# Mutating a minibinder against an OmpW/AlkL family protein

The target is an OmpW/AlkL family protein from Oxalobacteraceae.

Target sequence: MARSKAAAIAILVLACGNVLAQTDGTWSVKGGYNQFFPQVKSGTITGVPGGKVDVGDGGAPFASLSYVFSDSVSAELAFGVPPKLDIGGRGTIEQAGKIADAKVWSPILMLQYRFGRPHTVFRPYIGVGGTYVKFTSVNTTPILSMLTNPGGTTSAAIDNAWGAVAQIGAMYSLNAHWFIDGSIVPMRVKTTARLSTGQTVDVKVDPVLVNLALGYRF

Starting binder sequence: DNGMRDIMKKVAEIFLELAKQQIKDPKMRKIVELMLEIILEILKDDDDDESEKKIEDLMEQLVDVAAQ

The predicted pose of the binder on its target:
Amino acid sequence: MARSKAAAIAILVLACGNVLAQTDGTWSVKGGYNQFFPQVKSGTITGVPGGKVDVGDGGAPFASLSYVFSDSVSAELAFGVPPKLDIGGRGTIEQAGKIADAKVWSPILMLQYRFGRPHTVFRPYIGVGGTYVKFTSVNTTPILSMLTNPGGTTSAAIDNAWGAVAQIGAMYSLNAHWFIDGSIVPMRVKTTARLSTGQTVDVKVDPVLVNLALGYRF
Amino acid sequence: DNGMRDIMKKVAEIFLELAKQQIKDPKMRKIVELMLEIILEILKDDDDDESEKKIEDLMEQLVDVAAQ
């Protein structure tokens, strides 16, 4: 059953788009910068007593596309240049420092409610949605190998994940087309890292994203 | 299998069809199409070097079109 309650949202989006005639401002695009702050809670690396991991802060350029369904309701699809995130030791292995890094791809789908009247200069909004998170180019350090596989090397993979997303933001219109936009986006994202040794660690990443962008409606 | 990934793919595919039907300005249509193609490529269950190169190429095209 790949179809779920969220698939019903996608069908609703199609139906609304097909009924509404395009007007000025139905579509918009944004480009800007995302800064994110993981709120990490780590399990223990199997076989490393008390050994935990942490994930560093990061940031990258991002873009998003929005579609307006009504005076108040919109959807947004966002993506970014994948940042390279540093993964460090914590708990009993805090002195290990960096133990890995990875590229992170995390497109976001958001359904939003915008307050205020259409065409108002300042429109705060809230949103809910989800993200799909993919980890690529996972690199490990020699110190991770020493901790997990003395005399050998250790590689890692990080499970792809999804997460629930909330959003609070506002747009400030500069004119009929251009606007600035800022938002705060807390997420609930957890994953499992799997080492070539068979060891695992469960990690709640739970980042908070802070975004600033310039947008163009058309 | 991830249900969120499937939902995002469906929404992106719907928006791609809508963009082709509704966006009259060729530059803006190309920008939106490129953004949706990037999202769809990220959502593939495929993490080889060819997919990452395609995404990077699409991002370069997006920047080039947006800068015109």

All structures and binding effects here are computed predictions, not experimental findings.

## Helices 1 and 3

In the starting binder, the first baseline, helix 3's Glu52 forms a salt bridge with target Lys103, packs against Trp105 and hydrogen-bonds to Thr136. Binder Leu62 grazes target Phe79. If E52F/L62W were built, would it outbind the baseline?

Prediction: Probably not; it falls far short. The binder docks differently, with Phe52 against target Arg188 and Trp62 against Leu111 and Val128. Losing the charged anchor may contribute.

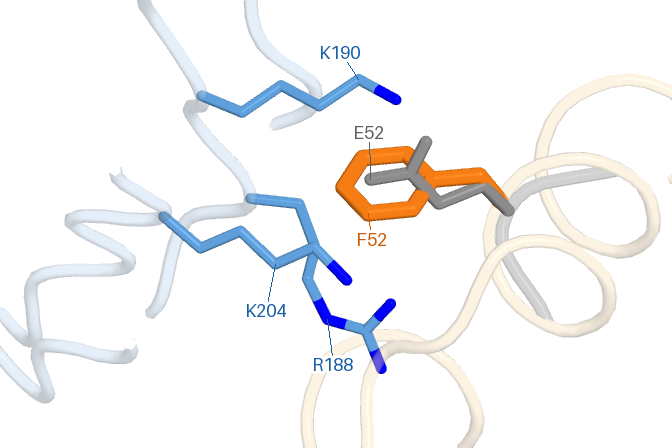
E52F near target Arg188, Lys190 and Lys204, with the old side chain gray, the new one orange and target residues blue. Each close-up shows one of several predicted models, with close polar atoms joined by dashes; only those that persist from model to model count as bonds in the text.

Binder Arg5 rests on target Tyr132 and Ile55 on Trp105, while Asp6 has no steady partner. Does R5A/D6E/I55Q hurt binding?

Prediction: Yes, badly. Ala5 and Gln55 keep the same partners and Glu6 has none, but binder Val32 loses target Phe218. Polar glutamine may suit the tryptophan ring poorly.

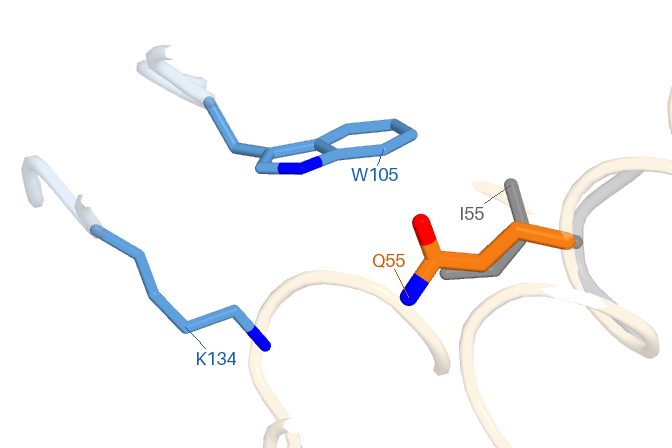
I55Q beside target Trp105 and Lys134.

In helix 1, binder Phe15 contacts target Trp27, Tyr67, Ala75 and Leu77, and Leu18 contacts Trp27 and Tyr67. Does F15M/L18K improve the fit?

Prediction: Yes, binding improves, and this mutant becomes the baseline. Met15 lies against target Trp27, Leu65 and Leu77, and Lys18 keeps both aromatic partners, although binder Gln22 loses its hydrogen bond to Tyr67. Flexible methionine may settle more easily than a ring, while lysine's long stem can still cover aromatics.

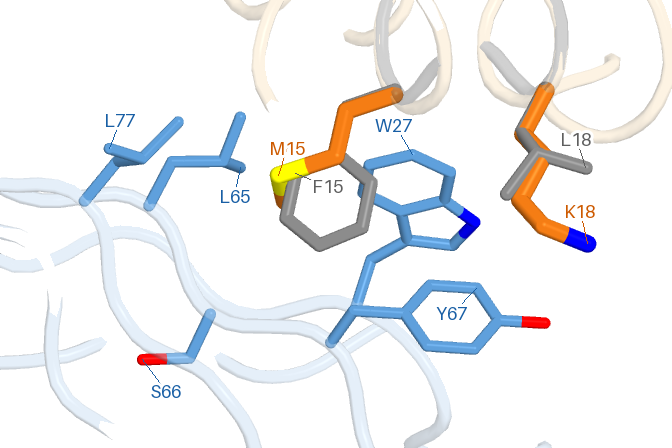
F15M/L18K among target Trp27, Leu65, Tyr67 and Leu77.

Binder Met4 lies on target Gly130, Thr131 and Trp162, and Glu56 brushes target Lys5. True or false: M4H/E56D binds less well than the baseline.

Prediction: True, by a wide margin. His4 retains only Trp162, while Asp56 touches target Met1 and forms a salt bridge with Lys5. Histidine may cover less surface than methionine.

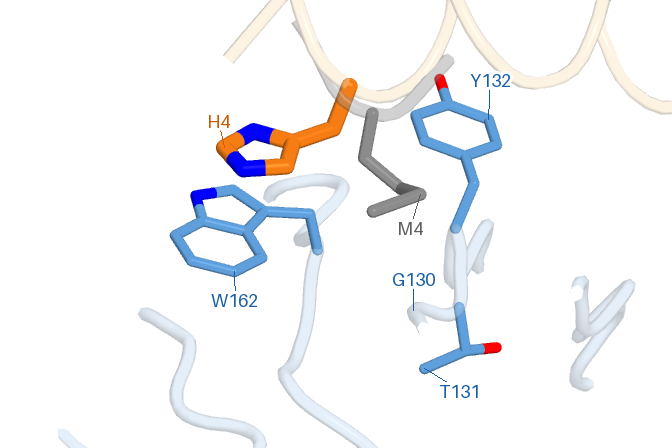
M4H near target Gly130, Thr131 and Trp162.

## Helix 2 and its surroundings

Binder Val11 touches target Leu77 and Leu109. Helix 2's Ile42 sits on target Trp105 and Pro107, its backbone hydrogen-bonded to Lys134. Would V11Y/I42S beat the baseline?

Prediction: Probably not; it does far worse. No reliable binding arrangement emerges, so contacts cannot explain the result. Tyrosine might crowd the leucines, or serine leave nonpolar surface uncovered.

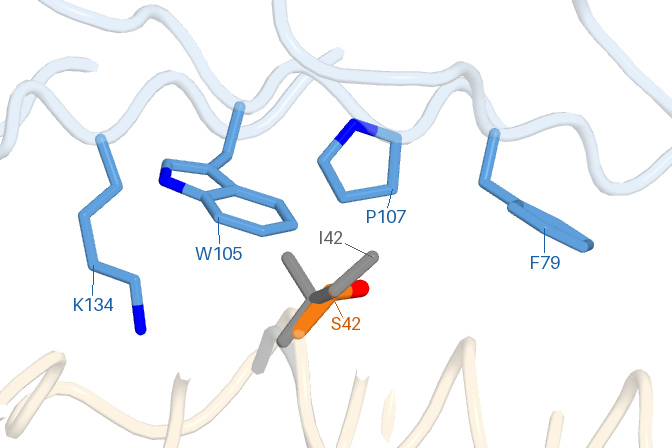
I42S with target Trp105, Pro107 and Lys134.

Binder Ala19 meets target Trp27; Met28 meets Cys16, Val19, Tyr216 and Phe218; and Val32 meets Trp27 and Leu65. Does A19Y/M28V/V32Y weaken binding?

Prediction: Yes, severely. The binder's placement is again uncertain. Two new rings near target Trp27 may be too bulky.

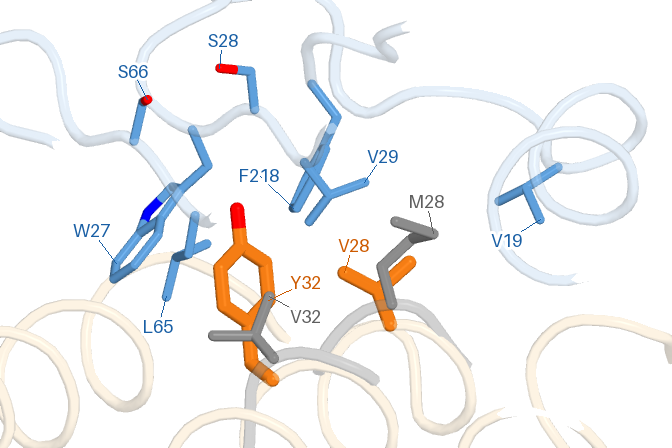
V32Y and M28V near target Trp27, Leu65 and Phe218.

Binder Asn2 has no lasting contact, Met4 covers target Gly130, Thr131 and Trp162, and Glu52 engages Lys103 and Trp105. Does N2S/M4I/E52D improve complementarity?

Prediction: No, binding worsens greatly. The binder shifts, Ser2 remains free, and Ile4 loses Thr131. Asp52 hydrogen-bonds to target Thr136 instead of pairing with Lys103, suggesting that this position needs reach as well as charge.

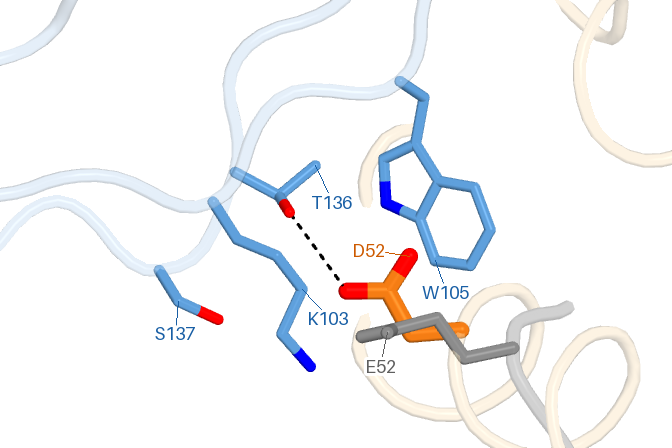
E52D beside target Lys103, Trp105 and Thr136.

Binder Leu43 leans on target Tyr132, and loop residue Asp47 skims Thr136. True or false: L43W/D47S loses ground to the baseline.

Prediction: True; it binds much less well. Trp43 adds target Leu77 and Pro107, and Ser47 grazes Lys134. However, binder Met8 trades Pro107 and Ile108 for Gly130, which Met4 loses. The large ring probably displaces helix 1.

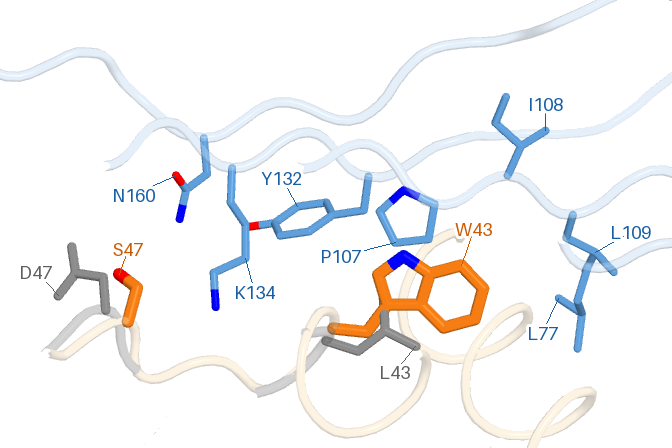
L43W/D47S near target Leu77, Pro107, Tyr132 and Lys134.

In helix 2, binder Ile31 touches target Leu12, and Ile38 touches Phe79. Would I31L/I38L bind more tightly than the baseline?

Prediction: Probably not; it trails far behind. Leu31 moves to target Val29 and Leu38 keeps Phe79, but binder Val11 loses Leu77 and Met59 loses Phe79. Altered branching may disturb neighboring packing.

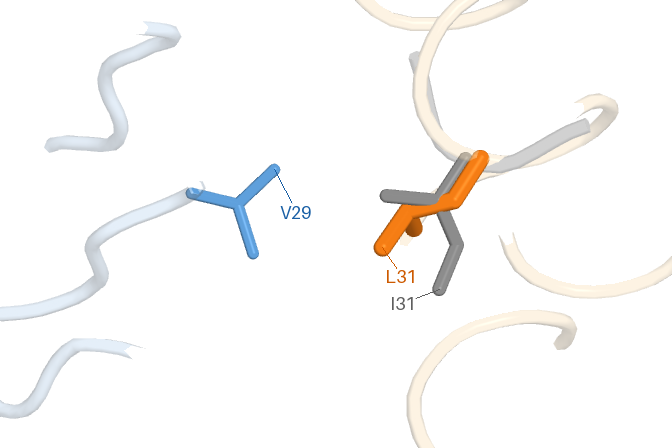
I31L beside target Val29.

Binder Lys24, in a loop, lightly contacts target Gln22, while Val32 lies against Trp27 and Leu65. Does K24S/V32L hurt binding?

Prediction: Yes, considerably. Ser24 has no steady partner, and Leu32 exchanges target Leu65 for Phe218. As with tyrosine, extra bulk at position 32 may be unwelcome.

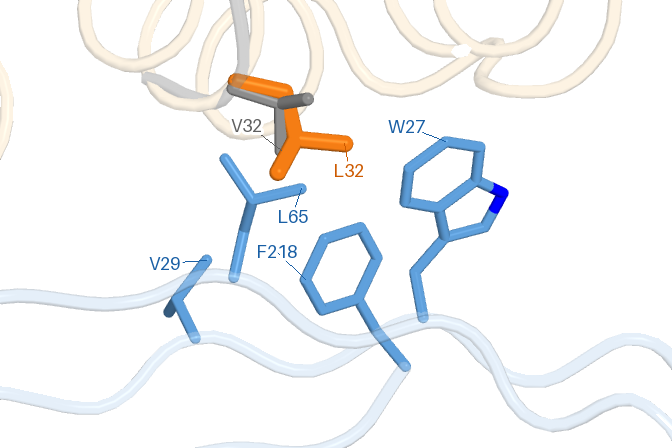
V32L among target Trp27, Leu65 and Phe218.

## Around target Pro107 and Phe79

Binder Ala12 just reaches target Leu77, and Ile42 covers Trp105 and Pro107. Does A12I/I42V make a better interface?

Prediction: No, binding is much weaker. Both positions keep their partners and new hydrogen bonds appear elsewhere, but binder Val11 and Ile39 lose target Leu77, and Met59 loses Phe79. The changed sizes may loosen this nonpolar packing.

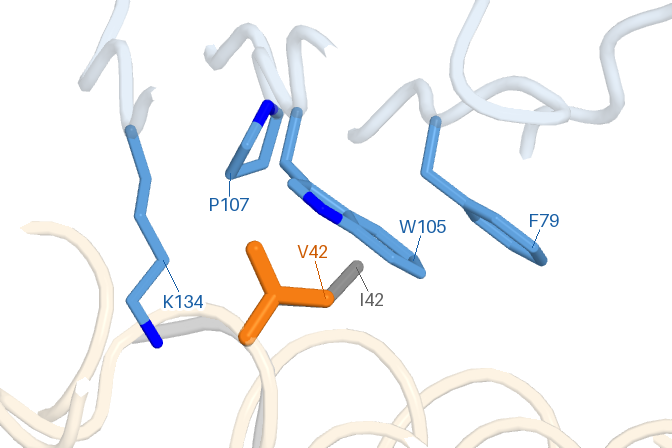
I42V beside target Trp105, Pro107 and Lys134.

Binder Met8 contacts target Pro107, Ile108 and Leu109. Binder Asp25 brushes target Val19, Leu20 and Gln22, and Ala66 touches Leu12. True or false: M8Y/D25V/A66F binds less well than the baseline.

Prediction: True, and the drop is large. Val25 and Phe66 find no steady partners. Tyr8 hydrogen-bonds to the backbone of target Gly130 and Thr131 but leaves Pro107 and Ile108. Its ring may unsettle helix 1, since binder Met4 loses Gly130 and Val11 loses Leu77.

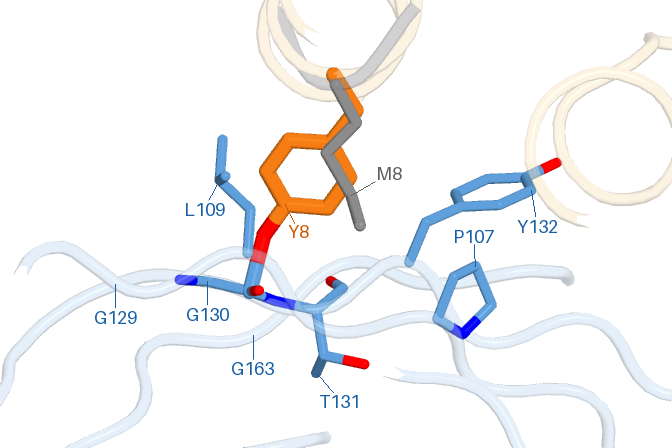
M8Y near target Pro107, Leu109, Gly130 and Thr131.

Binder Ile31 rests on target Leu12, and Ile42 on Trp105 and Pro107. If I31L/I42A were made, would it surpass the baseline?

Prediction: Probably not; it is far weaker. Leu31 keeps Leu12, but Ala42 and binder Glu52 both lose target Trp105. Alanine is probably too short, though I31L also appears in an earlier weak mutant.

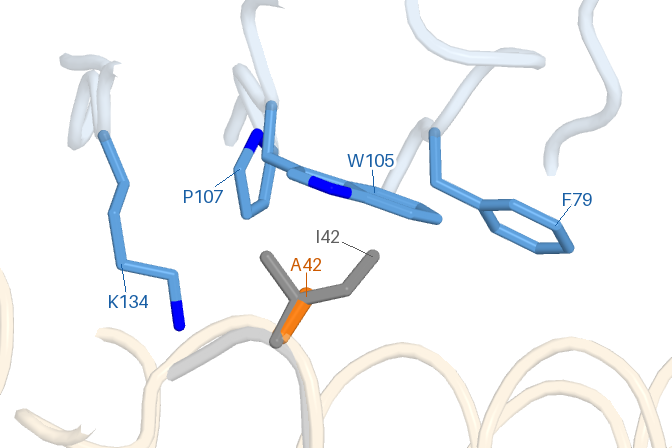
I42A near target Trp105, Pro107 and Lys134.

Binder Val32 touches target Trp27 and Leu65, and Met35 spans Val29, Ala63, Ser64, Leu65 and Phe79. Helix 3's Ser51 has no steady partner. Does V32A/M35I/S51M hurt binding?

Prediction: No, it helps, and this mutant becomes the baseline. Ala32 keeps Leu65, Ile35 keeps Ala63, Ser64 and Phe79, and Met51 newly covers target Trp105 and Lys134. Binder Ile39 gains target Ala78, and Glu52 hydrogen-bonds to Ser137. Compact side chains may seat helix 2 better while methionine adds nonpolar contact, but their separate contributions are unknown.

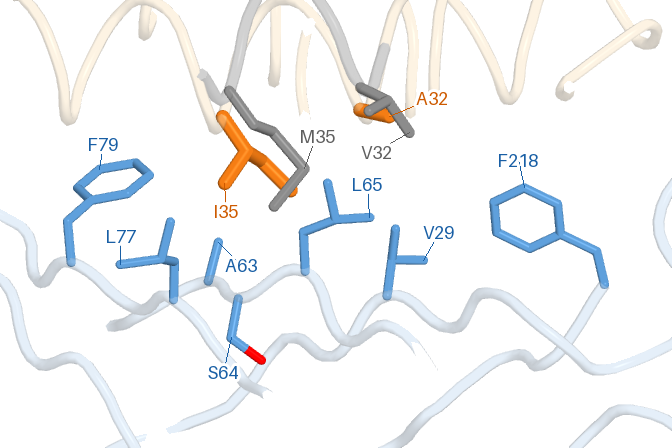
M35I and V32A near target Ala63, Ser64, Leu65 and Phe79.

Binder Met8 contacts target Pro107, Ile108, Leu109 and Thr131; Ile23 contacts Trp27 and Phe218; and Ile55 contacts Trp105. Does M8Q/I23M/I55L improve the fit?

Prediction: No, binding is about the same, so the baseline stays. Met23 and Leu55 keep their partners. Gln8 touches target Pro107 and Leu109 and hydrogen-bonds to the backbone of Pro107 and Gly130, perhaps offsetting lost packing.

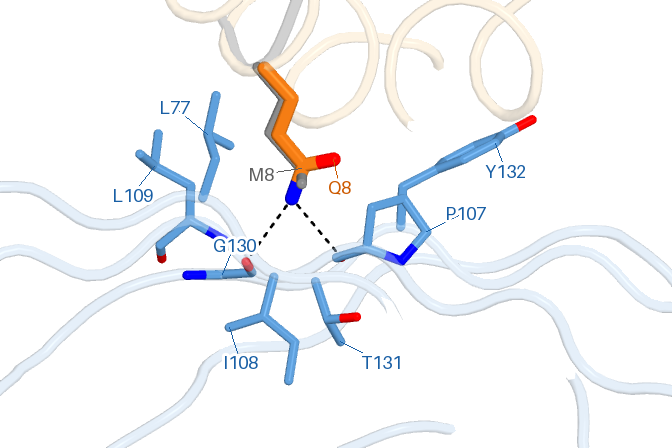
M8Q among target Pro107, Leu109 and Gly130.

Binder Ile35 sits on target Ala63, Ser64 and Phe79, while Asp48 forms a salt bridge with Lys134 and touches Thr136. True or false: I35Y/D48Y binds less well than the baseline.

Prediction: True, it binds less well. Tyr35 hydrogen-bonds to the backbone of target Ala63, Leu77 and Phe79, and Tyr48 to Asn160. These bonds apparently cannot offset the lost salt bridge and packing: binder Val11 leaves Leu77, and Ile39 leaves Ala78.

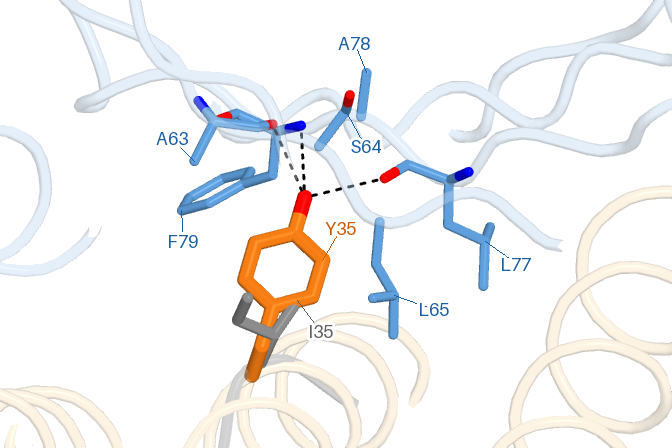
I35Y near target Ala63, Leu77 and Phe79.

## The whole interface

The best design carries F15M/L18K/V32A/M35I/S51M and is predicted to bind far better than the starting binder, with a confidently modelled interface.

Final binder sequence: DNGMRDIMKKVAEIMLEKAKQQIKDPKMRKIAELILEIILEILKDDDDDEMEKKIEDLMEQLVDVAAQ

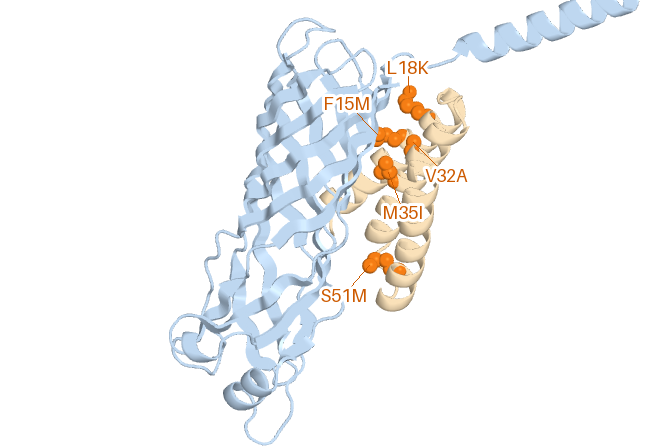
The final complex, with the target pale blue, the binder pale orange and the mutated side chains as orange spheres.

Every mutant combines mutations, so preferences at single positions are inferences. In helix 1, the predictions favor flexible methionines at binder positions 4, 8 and 15, facing target Trp162, Pro107 and Leu65 respectively, with glutamine apparently tolerated at 8. Val11 covers target Leu77 and Leu109, and Lys18 covers Trp27 and Tyr67.

In helix 2, they favor a small residue at 32 against target Leu65, and isoleucines at 35, 38 and 39 around Phe79. Target Trp105 is best served by nonpolar binder residues: Ile42, Met51, and isoleucine or leucine at 55. Beside it, binder Asp48 and Glu52 supply negative charge for target Lys134 and Lys103.

The predictions argue against rings at binder positions 8, 11, 32, 35 and 43, against shortening Ile42 or Glu52, and against trading nonpolar packing around target Leu77 and Phe79 for extra hydrogen bonds.